User: My starting design is a nanobody against a Pseudomonas protein of the pyridoxamine 5'-phosphate oxidase family. How does it sit?

Target: MIEITADMEVIIKQAILSSVVTFNENGTPNVSLKASLTVVSGGLYFIDIASPQTILNLRLNPAVEINVIDITQRRGYRFKGRALILLSNEDEFLVIANWVRAANGPEHPVHHVIKIEATSITPLLSPARVYGQSSSKSK

Nanobody: EVQLVESGGGLVQAGGSLRLFCAASGFTLRNSPIAWLRQAPGKRREWVALITPEGGTNYADSVKDRFTISRDNAKNTVSLQMNSLKPEDTAIYFCARLMRGMTLLWGQGTQVTVSS

In silico complex, binder last:
Amino acid sequence: MIEITADMEVIIKQAILSSVVTFNENGTPNVSLKASLTVVSGGLYFIDIASPQTILNLRLNPAVEINVIDITQRRGYRFKGRALILLSNEDEFLVIANWVRAANGPEHPVHHVIKIEATSITPLLSPARVYGQSSSKSK
Amino acid sequence: EVQLVESGGGLVQAGGSLRLFCAASGFTLRNSPIAWLRQAPGKRREWVALITPEGGTNYADSVKDRFTISRDNAKNTVSLQMNSLKPEDTAIYFCARLMRGMTLLWGQGTQVTVSS
């Protein structure tokens, strides 16, 4: 398992949204946006409420890519890995689901909790950030 | 070394009350969701109650209106007030810490025994 660094956790939090990419059965891409991406013990988790295509895709092919971008800093990370859909009777599922319900109401749906086992992590940098950083140093 | 320590368990007659405490050492509970779970002999662990950093709460249906979870940030504790206890509430009670990163840290547990 690849280590999730402190900088990665900061960027995940500051990005607010992540793009979750899965493969449709016919090999075309599917993208959904998630506000619930977080880090637990070196792994990534997100909550699914209303992305049935994402869940269907992950059951057939667990390959996943997740992109996070901090718009203010114009940088982020690409996480590639494998998804695991937690069973509803696991302790982690129970705590996470009832945390969501405590925050949003006792009837708030939590259909799936997905753990991501990252196999590759690469930084995402925008050219505008690189130019701005160079200008800062030259002054 | 971070840990959670449960206390306040014991033997009580049906209809009685107990107050459990979950104390944290090595870290502060102020920003952590805290859950209580319980495990009766020969049964699977089940969720009991949860409190968020913002004060939101959620309870299992079986304990709703009888149990109250609360937080005391000054004492760095979470408590579970258990009223109208029934024999089926007999279990080892655990507190678990949930961080913003969804990390679970378990305490050792405290035994609650409700006799009829």
């Amino acid at each position: 398992m690849i280590e999730i660094t402190a900088d990665m956790e900061v960027i995940i939090k500051q990005a607010i949204l992540s793009s979750v990419v899965t493969f449709n059965e016919n090999g075309t891409p599917n993208v959904s946006l998630k506000a619930s991406l977080t880090v637990v013990s070196g792994g990534l988790y997100f909550i699914d409420i209303a992305s049935p295509q994402t869940i269907l895709n992950l059951r057939l092919n667990p390959a996943v890519e997740i992109n996070v971008i901090d718009i203010t800093q114009r940088r982020g990370y690409r996480f590639k890995g494998r998804a695991l859909i937690l069973l509803s009777n696991e302790d982690e599922f129970l705590v996470i689901a009832n945390w969501v319900r405590a925050a949003n109401g006792p009837e708030h749906p939590v259909h799936h909790v997905i753990k991501i086992e990252a196999t590759s992590i690469t930084p995402l940098l925008s050219p505008a950030r690189v130019y701005g950083q160079s200008s800062s140093k030259s002054k | 070394e971070v840990q959670l320590v449960e206390s306040g368990g014991g033997l009580v007659q049906a209809g009685g009350s107990l107050r459990l405490f979950c104390a944290a050492s090595g870290f502060t509970l102020r920003n952590s969701p805290i859950a209580w779970l319980r495990q009766a002999p020969g049964k699977r662990r089940e969720w009991v109650a949860l409190i968020t950093p913002e004060g939101g709460t959620n309870y299992a249906d079986s304990v709703k209106d009888r149990f109250t979870i609360s937080r005391d940030n000054a004492k760095n504790t979470v408590s579970l007030q258990m009223n109208s206890l029934k024999p089926e509430d007999t279990a080892i009670y655990f507190c678990a810490r949930l961080m913003r990163g969804m990390t679970l840290l378990w305490g050792q547990g405290t035994q609650v025994t409700v006799s009829s």

Expert: It has no reliably predicted position on the target. All structures and binding outcomes here are computed estimates, not measurements. Numbering runs sequentially along each chain, without an antibody scheme. Substitutions are always in the nanobody, and each design is made from and compared with the best so far, the reference.

User: Leu98Pro and Gly101Ser change CDR3, which has no defined contacts yet. True or false: this design binds less tightly than the start.

Expert: False; it is predicted to bind more tightly and becomes the reference. Pro98 rests against target Val40, Val95 and Ile96, its backbone hydrogen-bonding to Ser41, while Ser101 grazes target Met1. Proline may stiffen the loop, though either substitution could be responsible.

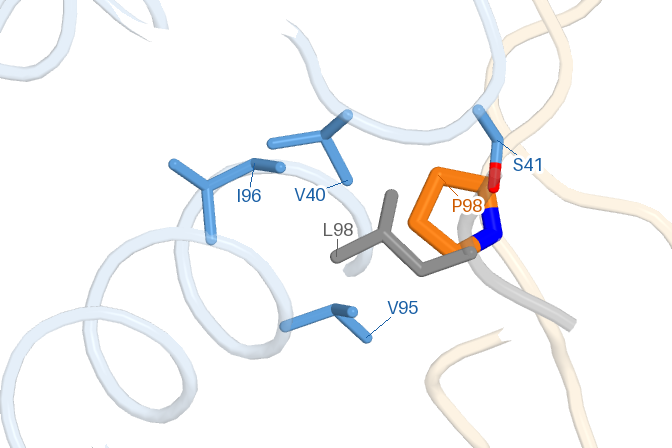
Leu98Pro, with the old binder overlaid on the new pose: old side chain gray, new orange, and target Val40, Ser41, Val95 and Ile96 blue. The close-ups each come from a single predicted structure, whose polar contacts are dashed; the discussion ignores those that don't recur across predictions.

User: Does Pro98Asp, replacing that proline against target Val40, Val95 and Ile96, leave binding unchanged?

Expert: No, predicted binding drops sharply, and no dependable pose remains. Burying a charge among hydrophobic side chains is probably costly.

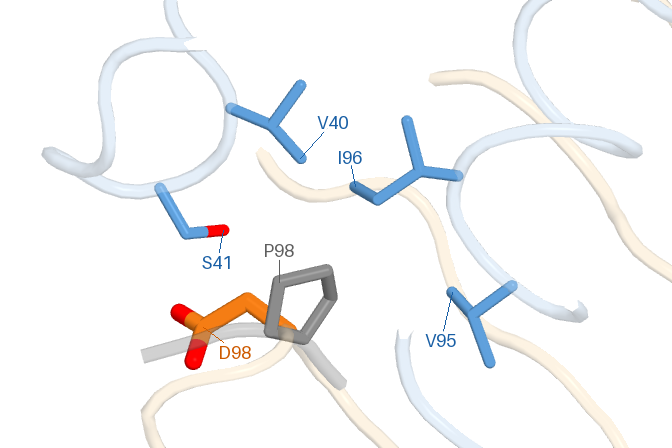
Pro98Asp overlaid on the earlier pose, with target Val40, Ser41, Val95 and Ile96.

User: Leu104 in CDR3 contacts target Asp91, Glu92 and Val95. Does Leu104Val favour binding or disfavour it?

Expert: It strongly disfavours it in the predictions, leaving the placement uncertain. Shorter, beta-branched valine may not reach that helix.

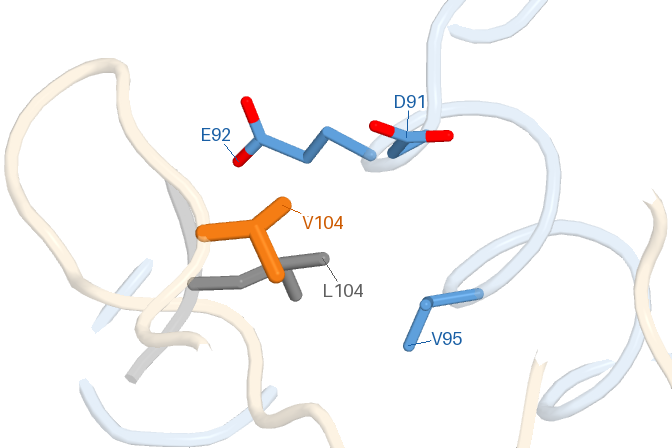
Leu104Val beside target Asp91, Glu92 and Val95.

User: Gly56 in CDR2 grazes target Ala102. Arg100 in CDR3 contacts target Met1, Glu3 and Gly42 and shares a backbone hydrogen bond with Ser41. How does Gly56Phe with Arg100Ser look?

Expert: Promising: modelled binding improves, making this the reference. Phe56 lies against target Ala102, and Ser100 against target Gly42. Added packing or reduced crowding could explain it; the two effects are not separated.

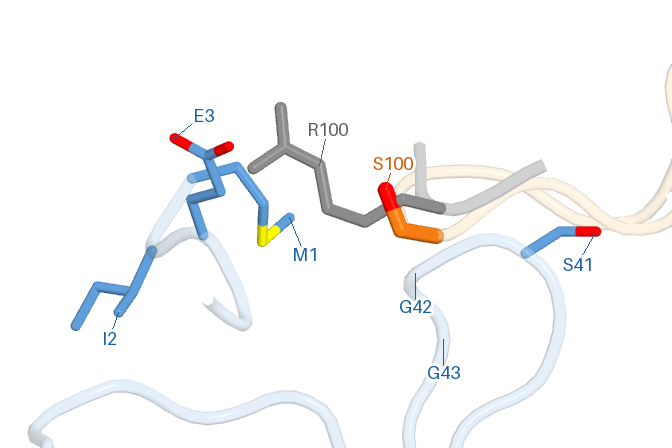
Arg100Ser near target Met1, Glu3, Ser41 and Gly42.

User: In CDR3, Met99's backbone hydrogen-bonds to target Lys115, and Leu104 meets target Asp91, Glu92 and Val95. Predict the outcome of Met99Tyr with Leu104Asn.

Expert: Complex formation is predicted to be strongly disfavoured, with no clear pose. Tyrosine's bulk, asparagine's polarity or both may be responsible.

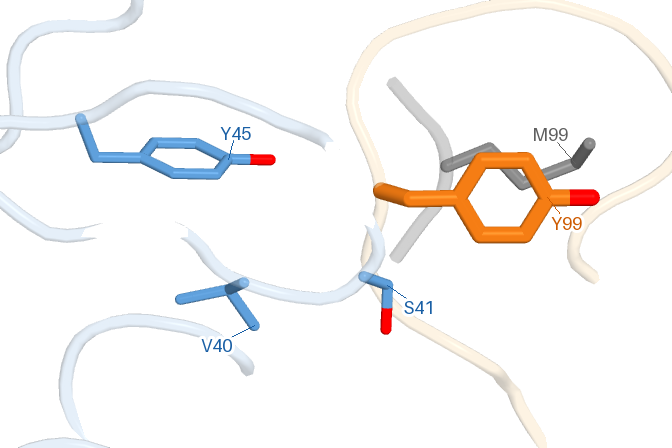
Met99Tyr overlaid on the earlier pose, with target Val40, Ser41 and Tyr45.

User: Ser100 touches target Gly42. True or false: Ser100Met binds less tightly than the reference.

Expert: True, computed binding is weaker. Methionine keeps that contact and adds target Met1, so lost packing is not the explanation. A small polar residue may suit this loop better.

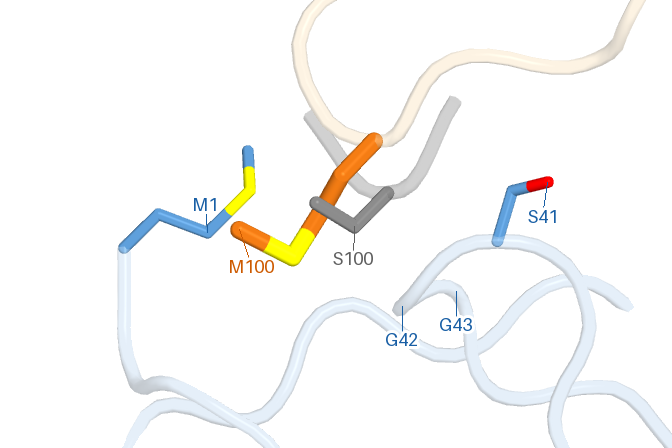
Ser100Met near target Met1, Ser41, Gly42 and Gly43.

User: Thr57 in CDR2 only brushes target Ala102. Does Thr57Trp leave binding unchanged?

Expert: Yes, predicted binding is about the same, so threonine stays. Tryptophan makes the same marginal contact, suggesting its extra bulk goes unused.

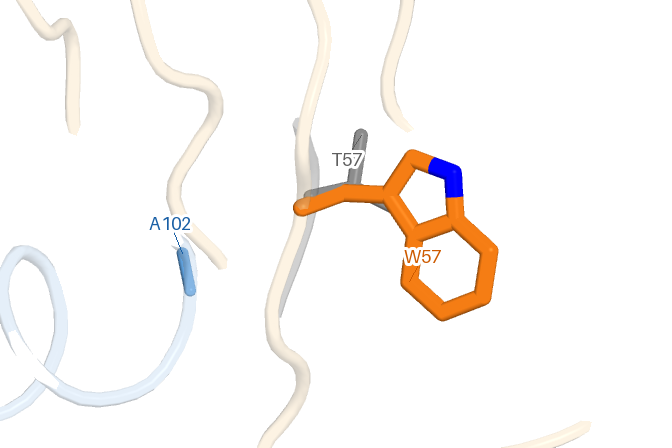
Thr57Trp beside target Ala102.

User: Ser101 now rests on target Met1, and Leu104 on target Asp91, Glu92 and Val95. Does Ser101Gly with Leu104Pro favour binding or disfavour it?

Expert: It is expected to disfavour it heavily, and the pose becomes unreliable. Glycine loosens a backbone and proline constrains it, so either could distort CDR3.

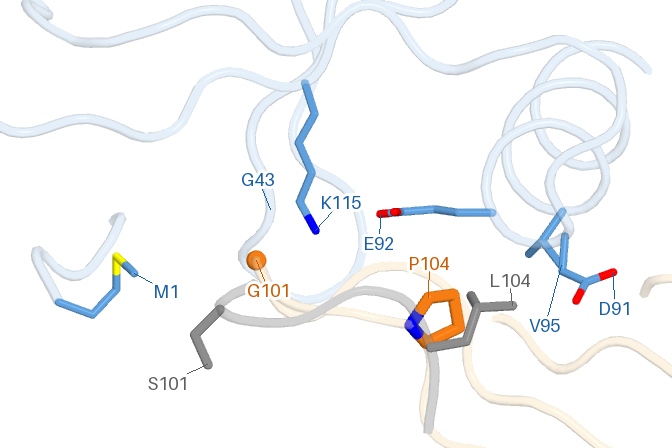
Ser101Gly and Leu104Pro overlaid on the earlier pose, with target Met1, Asp91, Glu92 and Val95.

User: How does Met99Thr look, given Met99's backbone bond to target Lys115?

Expert: Very promising: predicted binding improves greatly, and this becomes the reference. Thr99 keeps that bond and adds a backbone-to-backbone one with target Gly43, while the nanobody's Ser101 backbone also bonds to Lys115. Threonine plausibly shapes the loop so that its backbone lines up with these partners.

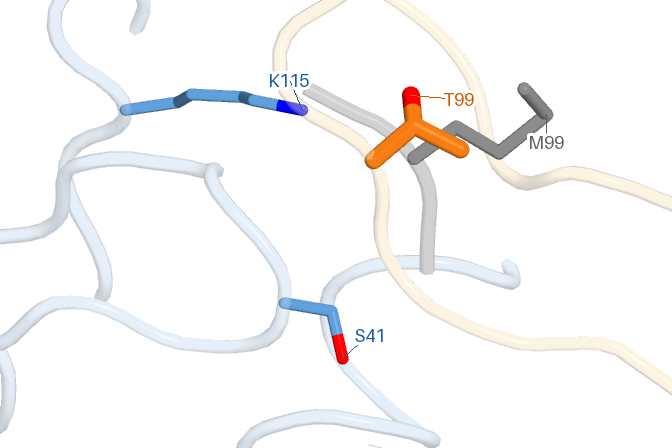
Met99Thr with target Ser41 and Lys115.

User: In CDR3, Met102 contacts target Leu84 and Glu117, and Thr103 skims target Glu92. Predict the outcome of Met102Leu with Thr103Ile.

Expert: Complex formation is predicted to be much less favourable. Leu102 only brushes target Leu84, Glu92, Lys115 and Glu117, and Ile103 makes no consistent contact, although framework Arg45 gains packing against target Asp91. Methionine's flexible reach may matter, but isoleucine could share the blame.

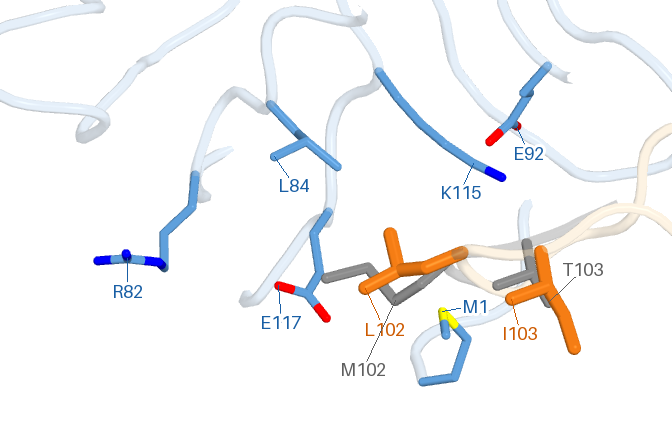
Met102Leu and Thr103Ile near target Leu84, Glu92, Lys115 and Glu117.

User: Leu50 in CDR2 sits against target Val95, Asn98 and Trp99. True or false: Leu50Tyr binds less tightly.

Expert: True, far less tightly by prediction, with no settled placement. The larger ring probably cannot fit against this helix.

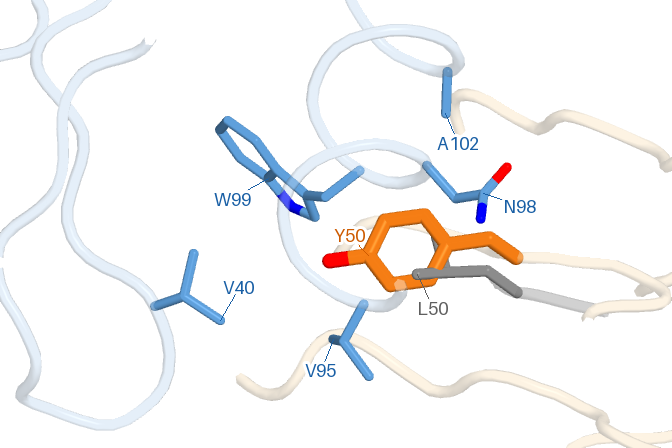
Leu50Tyr with target Val95, Asn98 and Trp99.

User: Does Leu50Ser, at the same helix contact, leave binding unchanged?

Expert: No, modelled binding goes down. Serine hardly reaches target Asn98 and Trp99. Nanobody Thr52 gains contact with target Ala102 and Ala103, but Phe56 loses its packing and Thr99 its bond to target Gly43. Leucine seems to fill a space that serine underfills and tyrosine overfills.

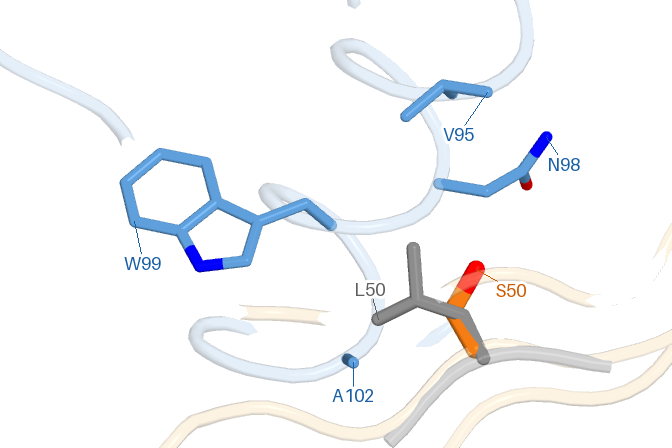
Leu50Ser with target Val95, Asn98, Trp99 and Ala102.

User: Phe56 lies against target Ala102. Does Phe56Lys favour binding or disfavour it?

Expert: Neither, the predictions suggest, so phenylalanine stays. Lysine keeps the contact and hydrogen-bonds to the backbone of target Ala103, perhaps merely replacing bonds to water.

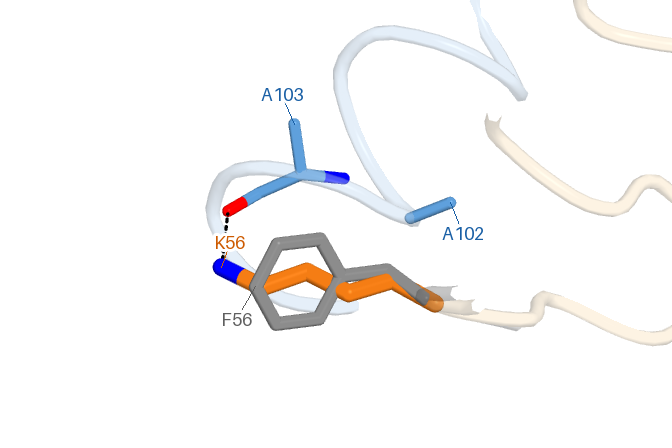
Phe56Lys beside target Ala102 and Ala103.

User: Asn31 in CDR1 has no stable contact. Asn58 in CDR2 touches target Ala102 and hydrogen-bonds to target Asn98's side chain and backbone. How does Asn31Tyr with Asn58Leu look?

Expert: Poor; computed binding deteriorates. Tyr31 remains unengaged, and Leu58 meets target Asn98, Arg101, Ala102 and Pro106 without hydrogen bonds. Nanobody Arg45 gains contact with target Asp91, while Phe56 loses target Ala102. The missing bonds are a likely cause, though neither substitution is tested alone.

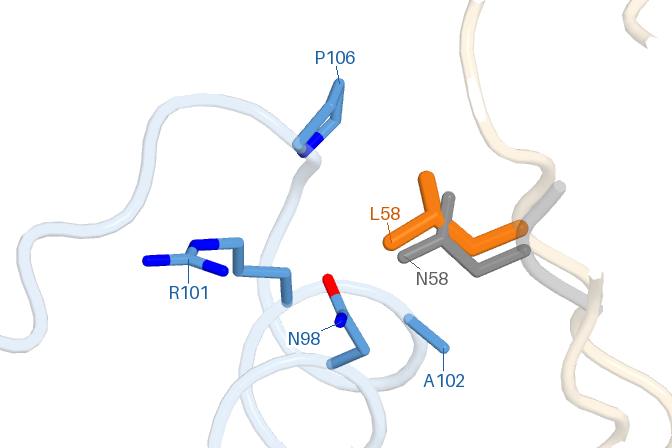
Asn58Leu with target Asn98, Arg101, Ala102 and Pro106.

User: Predict the outcome of Phe56Gln, replacing the ring against target Ala102.

Expert: Complex formation is predicted to be essentially unaffected, and the reference stands. Like lysine, glutamine touches target Ala102 and bonds to Ala103's backbone, so the ring appears dispensable.

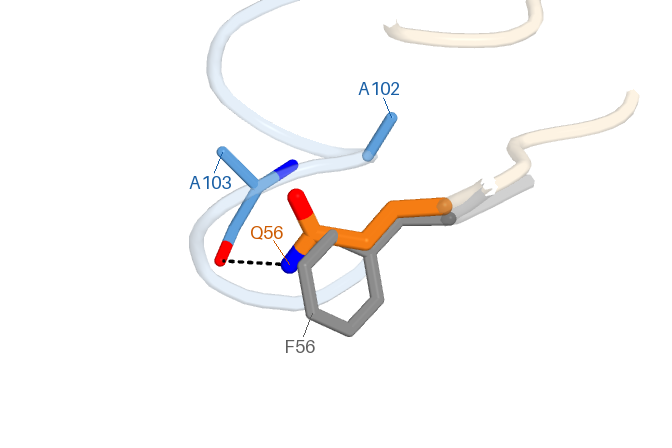
Phe56Gln beside target Ala102 and Ala103.

User: Pro33 in CDR1 contacts target Val40 and Trp99. True or false: Pro33Val binds less tightly.

Expert: False; predicted binding is tighter, making this the reference. Valine keeps both contacts, and its backbone hydrogen-bonds to target Ser41, probably through the amide hydrogen that proline lacks. Nanobody Arg97 gains packing with target Ser41, and Met102 with target Arg82 and Ala83. Meanwhile, nanobody Ser32 loses its bond to Ser41, and Leu50 and Pro98 lose contact with target Val95.

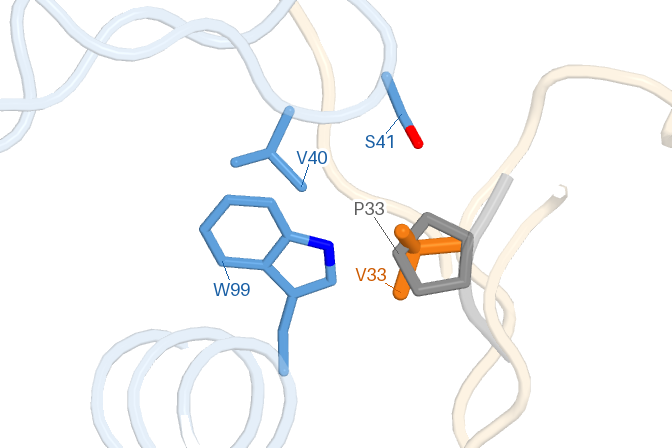
Pro33Val with target Val40, Ser41 and Trp99.

User: Does Val33Ala, trimming that side chain against target Val40 and Trp99, leave binding unchanged?

Expert: Yes, modelled binding is roughly equal, and valine stays. Alanine loses that packing but keeps the backbone bond to target Ser41, while nanobody Leu50 regains target Val95. The backbone bond therefore seems more important than the side chain.

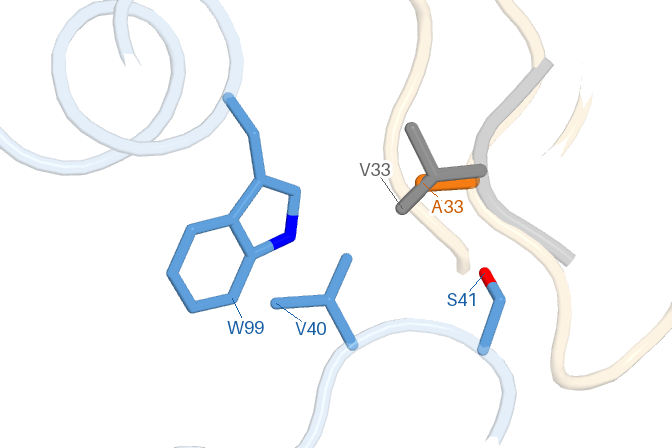
Val33Ala with target Val40, Ser41 and Trp99.

User: Which design is best overall?

Expert: The one carrying Pro33Val, Gly56Phe, Leu98Pro, Met99Thr, Arg100Ser and Gly101Ser. It has a confidently modelled interface and is predicted to bind far better than the start.

Its sequence: EVQLVESGGGLVQAGGSLRLFCAASGFTLRNSVIAWLRQAPGKRREWVALITPEGFTNYADSVKDRFTISRDNAKNTVSLQMNSLKPEDTAIYFCARPTSSMTLLWGQGTQVTVSS

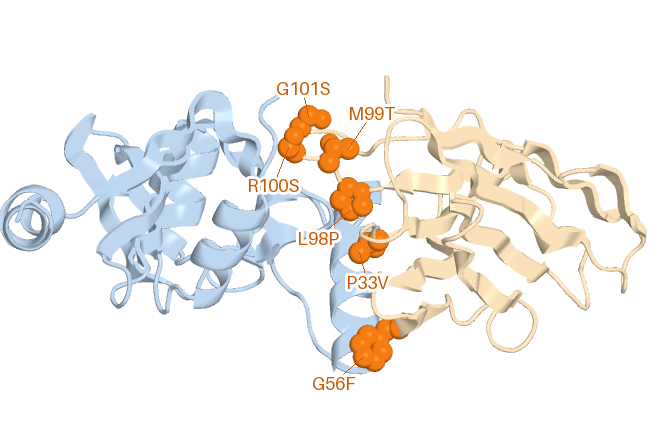
The final complex, with the target pale blue, the nanobody pale orange and side chains that differ from the start as orange spheres.

User: What does this target want from a binder?

Expert: The predictions favour loops that offer their backbones for hydrogen bonding: nanobody position 33 to target Ser41, 99 and 101 to target Lys115, and 102 to target Glu117. That goes with valine or alanine at 33, proline at 98, threonine at 99 and serine at 100, with less direct support for Ser101 and for Met102 stretching across target Arg82, Ala83 and Leu84.

Along the target helix from Asp91 to Ala103, they favour medium-sized hydrophobic leucines at nanobody positions 50 and 104, and probably hydrogen-bonding asparagine at 58. Untested framework residues also engage it: Arg45 forms a salt bridge with target Asp91, and Trp47 covers target Leu94 and Asn98. Nanobody positions 56 and 57 tolerate quite different side chains.

For predicted binding, avoid proline at 33, aspartate at 98, tyrosine or serine at 50, methionine at 100 and shortening Leu104. Be cautious with Asn58 and Met102, although their replacements fare poorly only in designs that also carry a second substitution.